# Exploring a nanobody interface with ribonuclease III

The target is ribonuclease III from Euryarchaeota, or possibly one domain of it, an enzyme that cuts double-stranded RNA. The site spans several helices and a neighbouring loop, mixing hydrophobic, polar and charged side chains.

Target sequence: MQEDTDRQAAIRRFLGRPEIGRAHVPAASLAWYDAALTHRSYAHEQGDSGQYPDNERLEFLGDRVLNLVVAEILFRGSGDPEGILSARMEFARNQNLAAMIATAGIGFTDMIRVGCRQEKTPGIIAGALEAFIAALYLDAGLESAKNMVYSLFSDDILNYSTEKNYKKELQEYLQKREMPLPVYELVERDGDDHAPVFSYVVAVGDIPLGRGRGKNKGEATQEAARAALKQVKKSGGPP

Starting binder, a 113-residue nanobody: DVQLVESGGGLVQPGGSLRLSCAASESLFRIHPMAWYRQGPGEQRELVAVIFLDGSTNYADSVKGRFTISRDNAKNMVYLLMSNLRPEDTAVYYCNRIRGGPWGQGTQVTVSS

Co-folded model of the target and the binder:
């Protein structure tokens, strides 16, 4: 009873954030947000089915709403041809969504409740985000759902490249395993001044993990991180 | 290139009014909800008002009923009409997207008798 009142108050405070703008919602709508933020592992631990609905049906709906809005942002934000727009829809993958909502710093992940032995994986975080978007859509309509997605993710969507996040992915992989941060070093500069080629190596604790080449530091270090990820995922971790 | 230019600040007496303006780049303005922030002396920057792409708005409790945010899509301009100003509204005012980003110089608003 007190726990439910505290949770409802926390959900109302979260809804009042400027990125969302829904400070005053009826109790019936609050139930959708509560369900959206409830993973099935929590609902399962609470016993009798139906007393604590989980977010899976809302996730199904929210996936479609989110994809519509991401596509709209990409369409409106660039002149890219259809093939490029389609490739950039990779933004909506669980890893990207989880990383971006964590970076947004609005406390979304803390709102998700999971079973006591369940870790909040990227899939769970992304699923809850999608479910929350569905709840907002049901409560306040498509324009309100769009306002949230535009507010939180427009920059991330428009700056997203299918190639750009290998360095970030490597860093996250290593941090989960409590390894040192990756270090990138230039090892070669080839070509003439009009078409230079840079070679970088990425290492962890003096152990080289990958090498990459590119037309600039950014491209070369991304390729080095890509190679390192392939290596560490094949071997089940860095040596 | 992202550019935000705030203007319209000044010295005003309590109870007075000011209209702030923000010129934003087309790429920023077309796809981002826009917001006004303020930062008083020694304080953190805080959100004051937001206007979404559909024209809906949201305000900090401290300014509700006194401030009005608006946007002119044709001119890529965001405005903040401030009425019934109080000494506690004294701050540097900034515009930006809701998540922030590179900040402009801001425009100083000083409310003093």
């Amino acid at each position: 009873m007190q726990e439910d009142t505290d949770r409802q108050a926390a959900i109302r405070r979260f809804l009042g954030r400027p990125e969302i703008g829904r400070a005053h919602v009826p109790a019936a709508s609050l139930a959708w947000y509560d369900a959206a933020l409830t993973h099935r592992s929590y609902a399962h631990e609470q016993g009798d089915s139906g007393q604590y609905p989980d977010n899976e049906r809302l996730e199904f709906l929210g996936d479609r709403v989110l994809n519509l809005v991401v596509a709209e942002i990409l369409f409106r934000g660039s002149g890219d041809p259809e093939g490029i727009l389609s490739a950039r829809m990779e933004f909506a993958r669980n890893q990207n969504l989880a990383a971006m909502i964590a970076t947004a710093g609005i406390g979304f992940t803390d709102m998700i409740r999971v079973g006591c032995r369940q870790e909040k994986t990227p899939g769970i975080i992304a699923g809850a985000l999608e479910a929350f978007i569905a709840a907002l859509y049901l409560d306040a309509g498509l324009e309100s759902a769009k306002n949230m997605v535009y507010s939180l993710f427009s920059d991330d969507i428009l700056n997203y490249s299918t190639e750009k996040n290998y360095k970030k992915e490597l860093q996250e992989y290593l941090q989960k395993r409590e390894m040192p941060l990756p270090v990138y070093e230039l090892v070669e500069r080839d070509g003439d001044d009009h078409a230079p080629v840079f070679s970088y190596v990425v290492a962890v604790g003096d152990i080289p993990l990958g090498r990459g080449r590119g037309k600039n530091k950014g491209e070369a270090t991304q390729e080095a991180a890509r190679a390192a990820l392939k290596q560490v995922k094949k071997s089940g971790g860095p040596p | 290139d992202v550019q935000l230019v705030e203007s319209g600040g000044g010295l005003v007496q309590p109870g007075g009014s000011l209209r702030l303006s923000c010129a934003a780049s087309e790429s920023l303005f077309r796809i981002h909800p826009m917001a006004w922030y303020r930062q008083g002396p020694g304080e953190q920057r805080e959100l004051v008002a937001v206007i979404f792409l559909d024209g809906s708005t949201n305000y900090a409790d401290s300014v509700k009923g006194r401030f009005t945010i608006s946007r002119d899509n044709a001119k890529n301009m965001v405005y903040l009409l401030m009425s019934n100003l109080r000494p506690e509204d004294t701050a540097v005012y900034y515009c930006n997207r809701i998540r922030g980003g590179p900040w402009g110089q801001g425009t100083q608003v000083t409310v003093s008798s």

Every structure and effect described here is predicted, and none is measured. Numbering is sequential along each chain, rather than following an antibody scheme.

All three of the binder's variable loops (CDRs) meet the target. CDR1 lies against target R76, Y150 and D155, CDR2 sits by target N147, and CDR3 reaches target E19, A104 and D155. Each design modifies the running best, initially the starting binder.

## 1. R97A

Q: How does R97A in CDR3 alter the way the binder recognises the target?

A: Predicted recognition worsens. The arginine rests against target D155 and forms a salt bridge with it, whereas alanine makes no lasting contact. Binder D54 also loses its hydrogen bond to target N147.

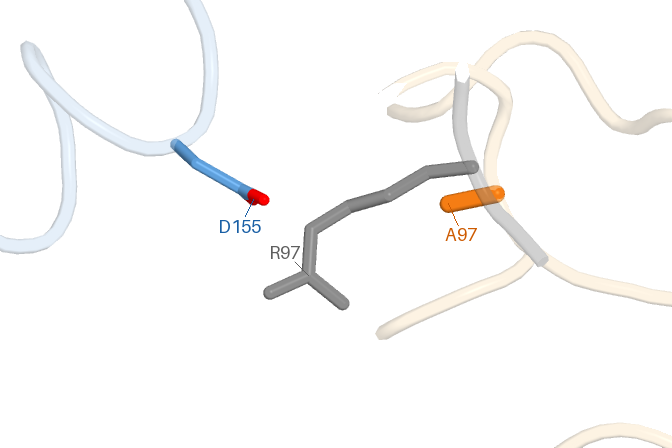
R97A beside target D155, with the old side chain gray, the new one orange and the target blue. Each close-up shows one of several predicted models, with close polar atoms joined by dashes; the text goes by what most predictions agree on, which may be fewer bonds.

## 2. R97Y

Q: Is binding worse or better with R97Y?

A: Worse, by prediction. Tyrosine still lies against target D155, replacing the salt bridge with a hydrogen bond. Contact alone is evidently not enough, and the rigid ring may fit this spot poorly.

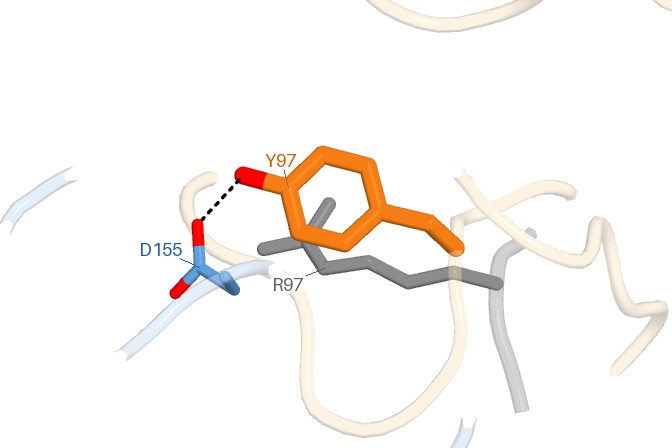
R97Y beside target D155.

## 3. R30T and L53M

Q: Should R30T in CDR1 with L53M in CDR2 be considered a gain-of-binding variant?

A: No, the computed effect is about neutral. Threonine only grazes target R76, giving up arginine's hydrogen bond to its backbone. Methionine, hydrophobic like leucine, keeps the contact with target Y150. Neither change is kept.

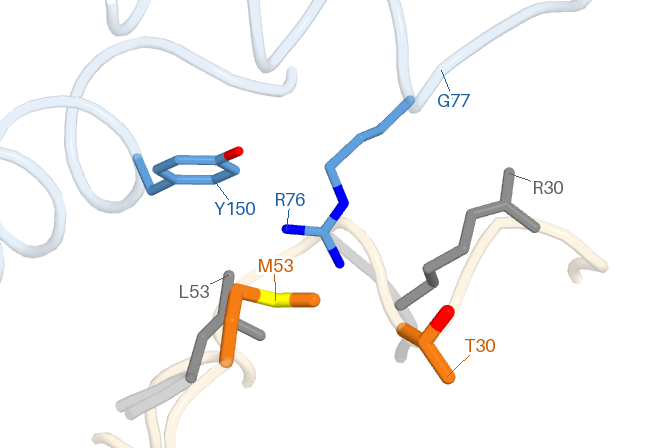
R30T and L53M with target R76, G77 and Y150.

## 4. I31P and V50A

Q: What do I31P in CDR1 and V50A in CDR2 do to the interaction?

A: They are predicted to loosen it greatly. Binder I31 originally nestles against target R76 and L158, while binder V50 brushes target P18. The variant cannot be placed reliably, so its contacts are unknown. Proline may distort CDR1, but either change could be responsible.

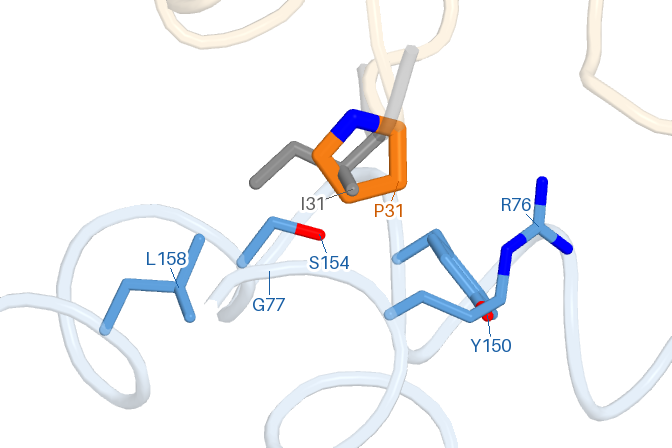
I31P laid onto the earlier pose, near target R76, Y150 and L158.

## 5. L53D

Q: What is the expected affinity change for L53D?

A: A decrease. Aspartate gains a salt bridge to target R76 but gives up leucine's packing against target Y150, and binder R30 and D54 lose hydrogen bonds. A hydrophobic neighbour for that aromatic ring seems worth more than the new charge pair.

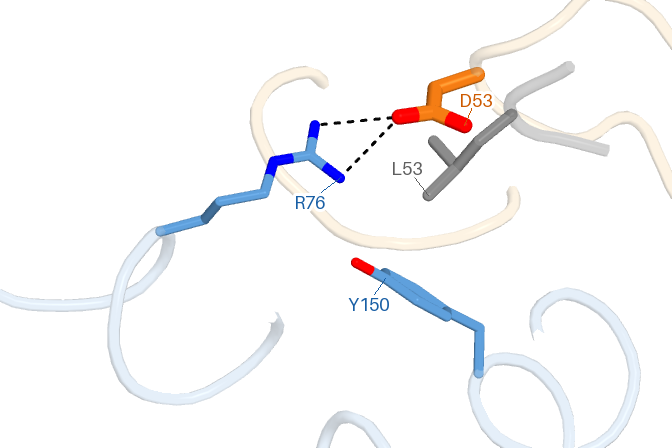
L53D with target R76 and Y150.

## 6. H32L

Q: Is binding diminished by H32L in CDR1?

A: Yes, modelled binding is diminished. Histidine hydrogen-bonds to target D155, which leucine's side chain cannot do, and leucine only skims target S154, D155 and L158. Binder R30 also loses its bond to target R76. This patch probably prefers a polar partner.

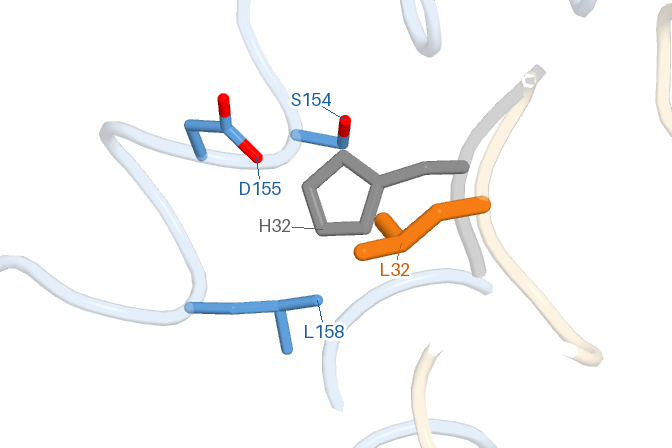
H32L with target S154, D155 and L158.

## 7. I31S and H32W

Q: How do I31S and H32W alter recognition of the target?

A: Predicted recognition worsens sharply, and no trustworthy pose emerges. Serine may be too small to replace isoleucine against target R76 and L158, and tryptophan may be too bulky beside target D155, but their effects cannot be separated.

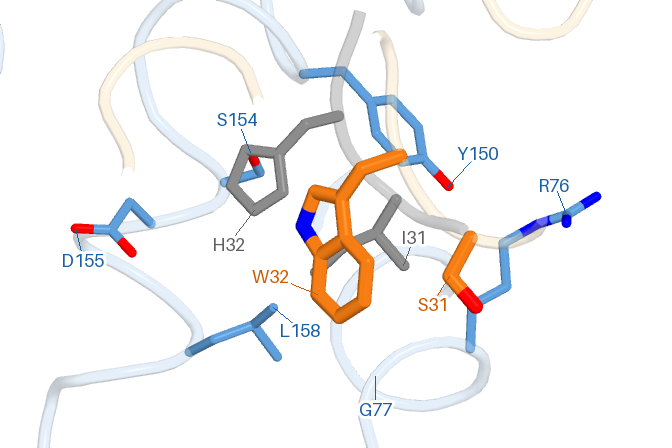
I31S and H32W near target R76, S154, D155 and L158.

## 8. I98T

Q: Is binding worse or better with I98T in CDR3?

A: Better, by prediction. Isoleucine leans on the charged target residue E19. Threonine instead settles against target S151 and hydrogen-bonds to its backbone, suggesting that a small side chain with a hydroxyl suits this polar spot. Binder H32 also gains a hydrogen bond to target S154. This design becomes the running best.

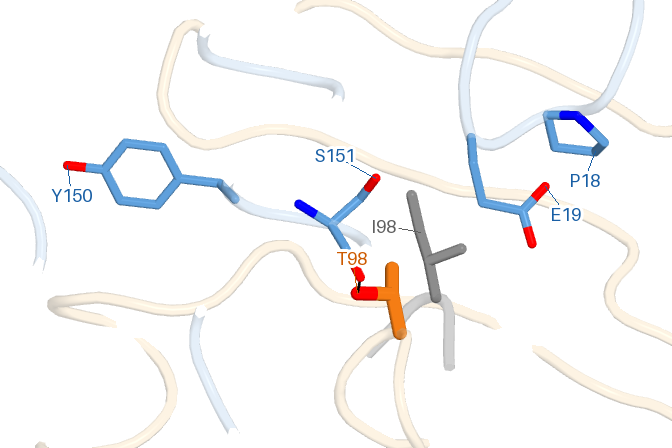
I98T with target P18, E19, Y150 and S151.

## 9. R97I

Q: Should R97I, added to I98T, be considered a gain-of-binding change?

A: Yes, it gains predicted binding. Isoleucine stays against target D155 without the salt bridge, so the contacts do not explain the gain. A compact branched side chain may fit better than tiny alanine or bulky tyrosine, though those were tried without I98T. The running best now carries R97I and I98T.

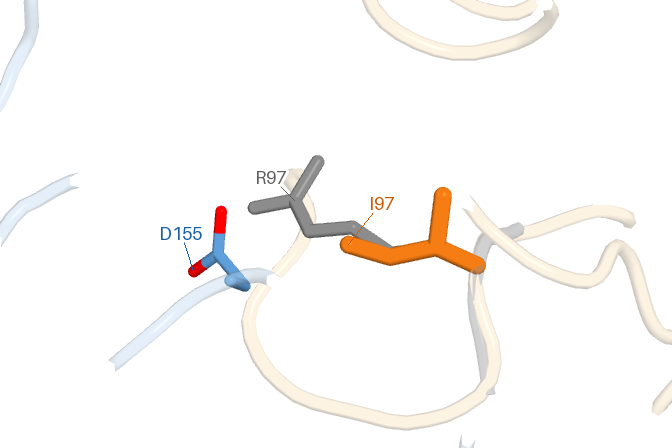
R97I beside target D155, with the old binder laid onto the new pose.

## 10. D54N

Q: What does D54N in CDR2 do to the interaction?

A: Nothing notable; the modelled interaction holds. Aspartate hydrogen-bonds to target N147 but sits near the like charge of target E143. Neutral asparagine bonds to E143 instead, so relief from repulsion may be offset by losing the original bond. The change is not kept.

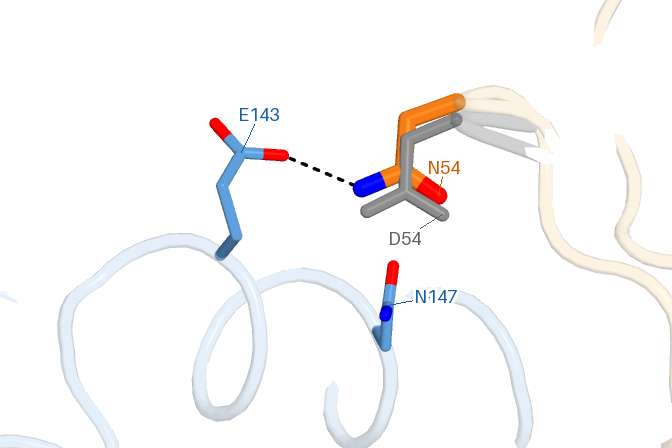
D54N with target E143 and N147.

## 11. R30S and D54N

Q: What affinity change is expected from R30S together with D54N?

A: None to speak of. Asparagine again bonds to target E143, while serine loses arginine's hydrogen bonds to target R76 and scarcely reaches it. New contacts, including binder I31 against target G77, may compensate. The running best stands.

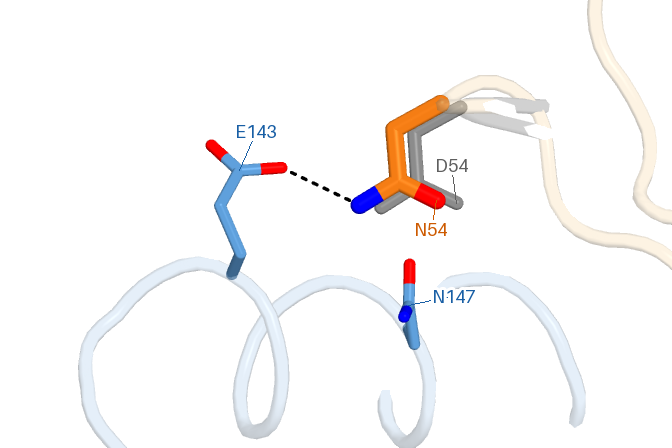
D54N beside target E143 and N147.

## 12. R30S

Q: Is binding diminished by R30S alone?

A: No, predicted binding is about the same. The hydrogen bond to the backbone of target R76 disappears, but the binder's own backbone still bonds to that residue. The long arginine side chain therefore looks dispensable. The running best stays as it is.

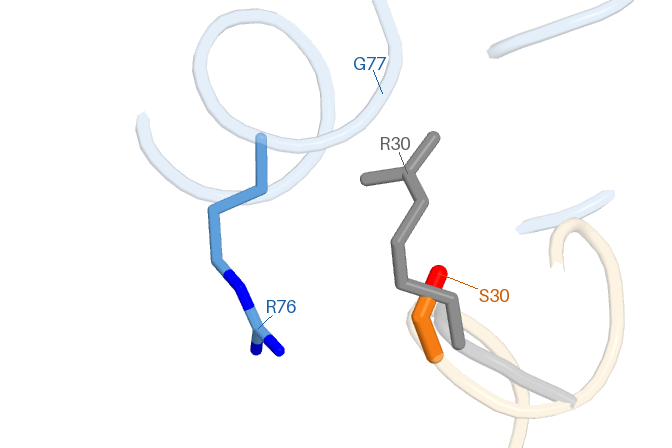
R30S with target R76 and G77.

## 13. I31V and T98V

Q: How do I31V and T98V alter recognition?

A: Computed recognition worsens. The shorter binder V31 keeps target R76 and L158 but no longer reaches Y150, which isoleucine touches in the running best. Binder V98 contacts target E19 and S151 but lacks threonine's hydroxyl and its hydrogen bond. Either loss could account for the decline.

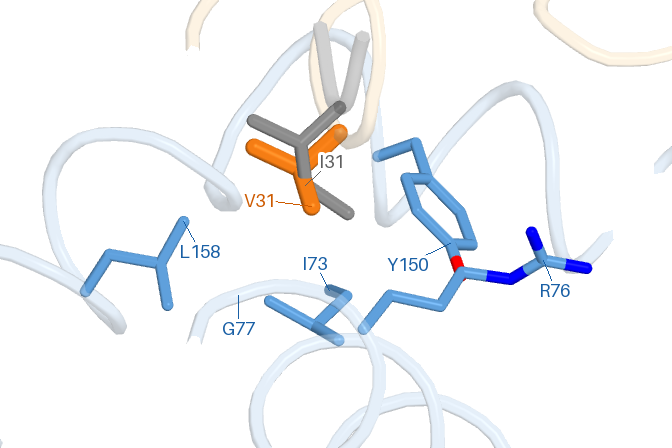
I31V near target I73, R76, Y150 and L158.

## 14. P33M and R99N

Q: Is binding worse or better with P33M in CDR1 and R99N in CDR3?

A: Far worse, by prediction. Methionine keeps proline's contacts with target Y150 and S151. Asparagine forms hydrogen bonds along target L152, S154 and D155, but gives up arginine's contact with target A104 and salt bridge to target D156. CDR2 also loses contacts with target E19 and N147. Losing proline's rigidity, arginine's reach or both may outweigh the added bonds.

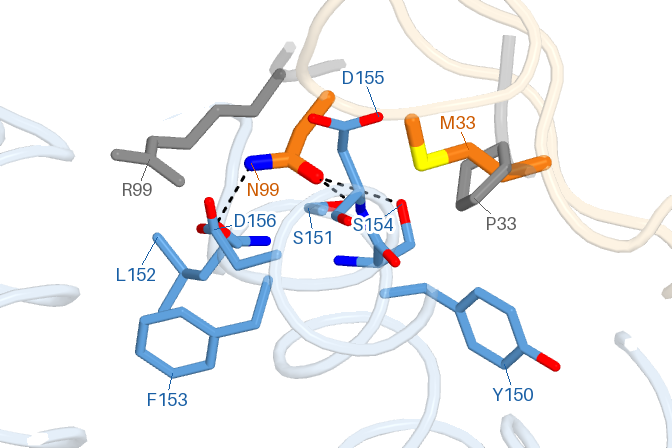
P33M and R99N along target Y150 through D156.

## 15. R30S and F52M

Q: Should R30S with F52M in CDR2 be considered a gain-of-binding variant?

A: Yes, it is predicted to gain binding. Phenylalanine touches target E19 and N147, whereas methionine lies against target N147 and S151, and binder N58 now meets target G21. Binder S30 keeps its backbone bond to target R76. Since R30S alone is neutral, F52M probably drives the gain, perhaps because a flexible chain follows the helix better than a ring. Both changes join the running best.

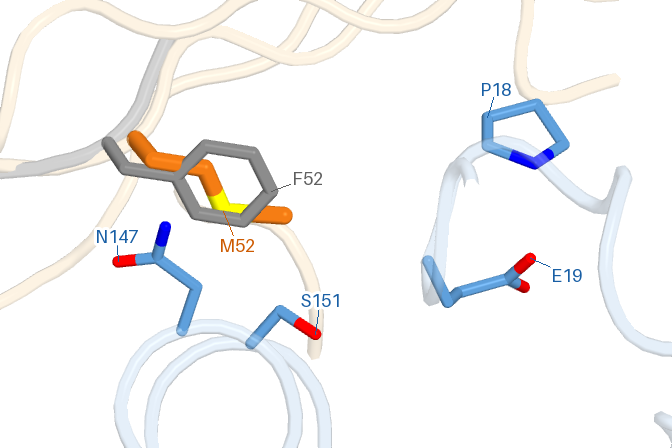
F52M with target P18, E19, N147 and S151.

## What this target wants from a binder

Design 15 is the overall best, combining R30S, F52M, R97I and I98T. Its predicted binding is far better than the starting binder's, and its interface is modelled with confidence.

Final sequence: DVQLVESGGGLVQPGGSLRLSCAASESLFSIHPMAWYRQGPGEQRELVAVIMLDGSTNYADSVKGRFTISRDNAKNMVYLLMSNLRPEDTAVYYCNITRGGPWGQGTQVTVSS

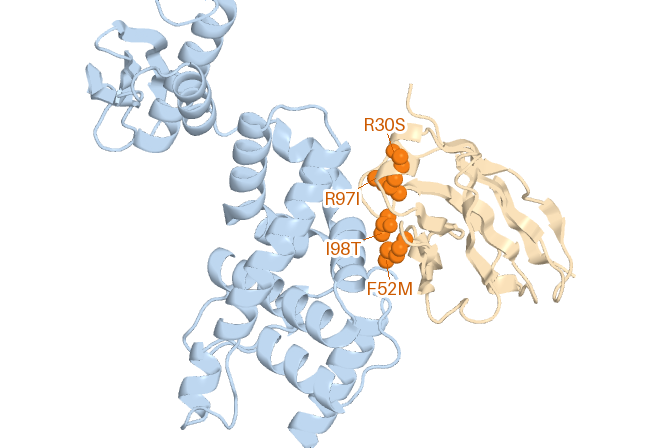
The final complex, with the target pale blue, the binder pale orange and the changed side chains as orange spheres.

The predictions favor hydrophobic packing along the target's helices: binder I31 against target R76 and L158, leucine or methionine at position 53 against target Y150, and methionine at 52 against target N147 and S151. In CDR3, they favor isoleucine at 97 beside target D155, paired with a small, polar threonine at 98 beside target S151. Position 32 appears to need a hydrogen-bonding side chain such as histidine near target S154 and D155.

Binder P33 and R99 seem worth keeping, although they are only tested together. Position 30 tolerates small polar residues, and 54 accepts aspartate or asparagine.

The predictions disfavor aspartate at 53, leucine at 32, alanine or tyrosine at 97, and every tested pair that replaces binder I31. On this surface, a new salt bridge or hydrogen bond is no guarantee of better predicted binding, particularly when existing packing is lost.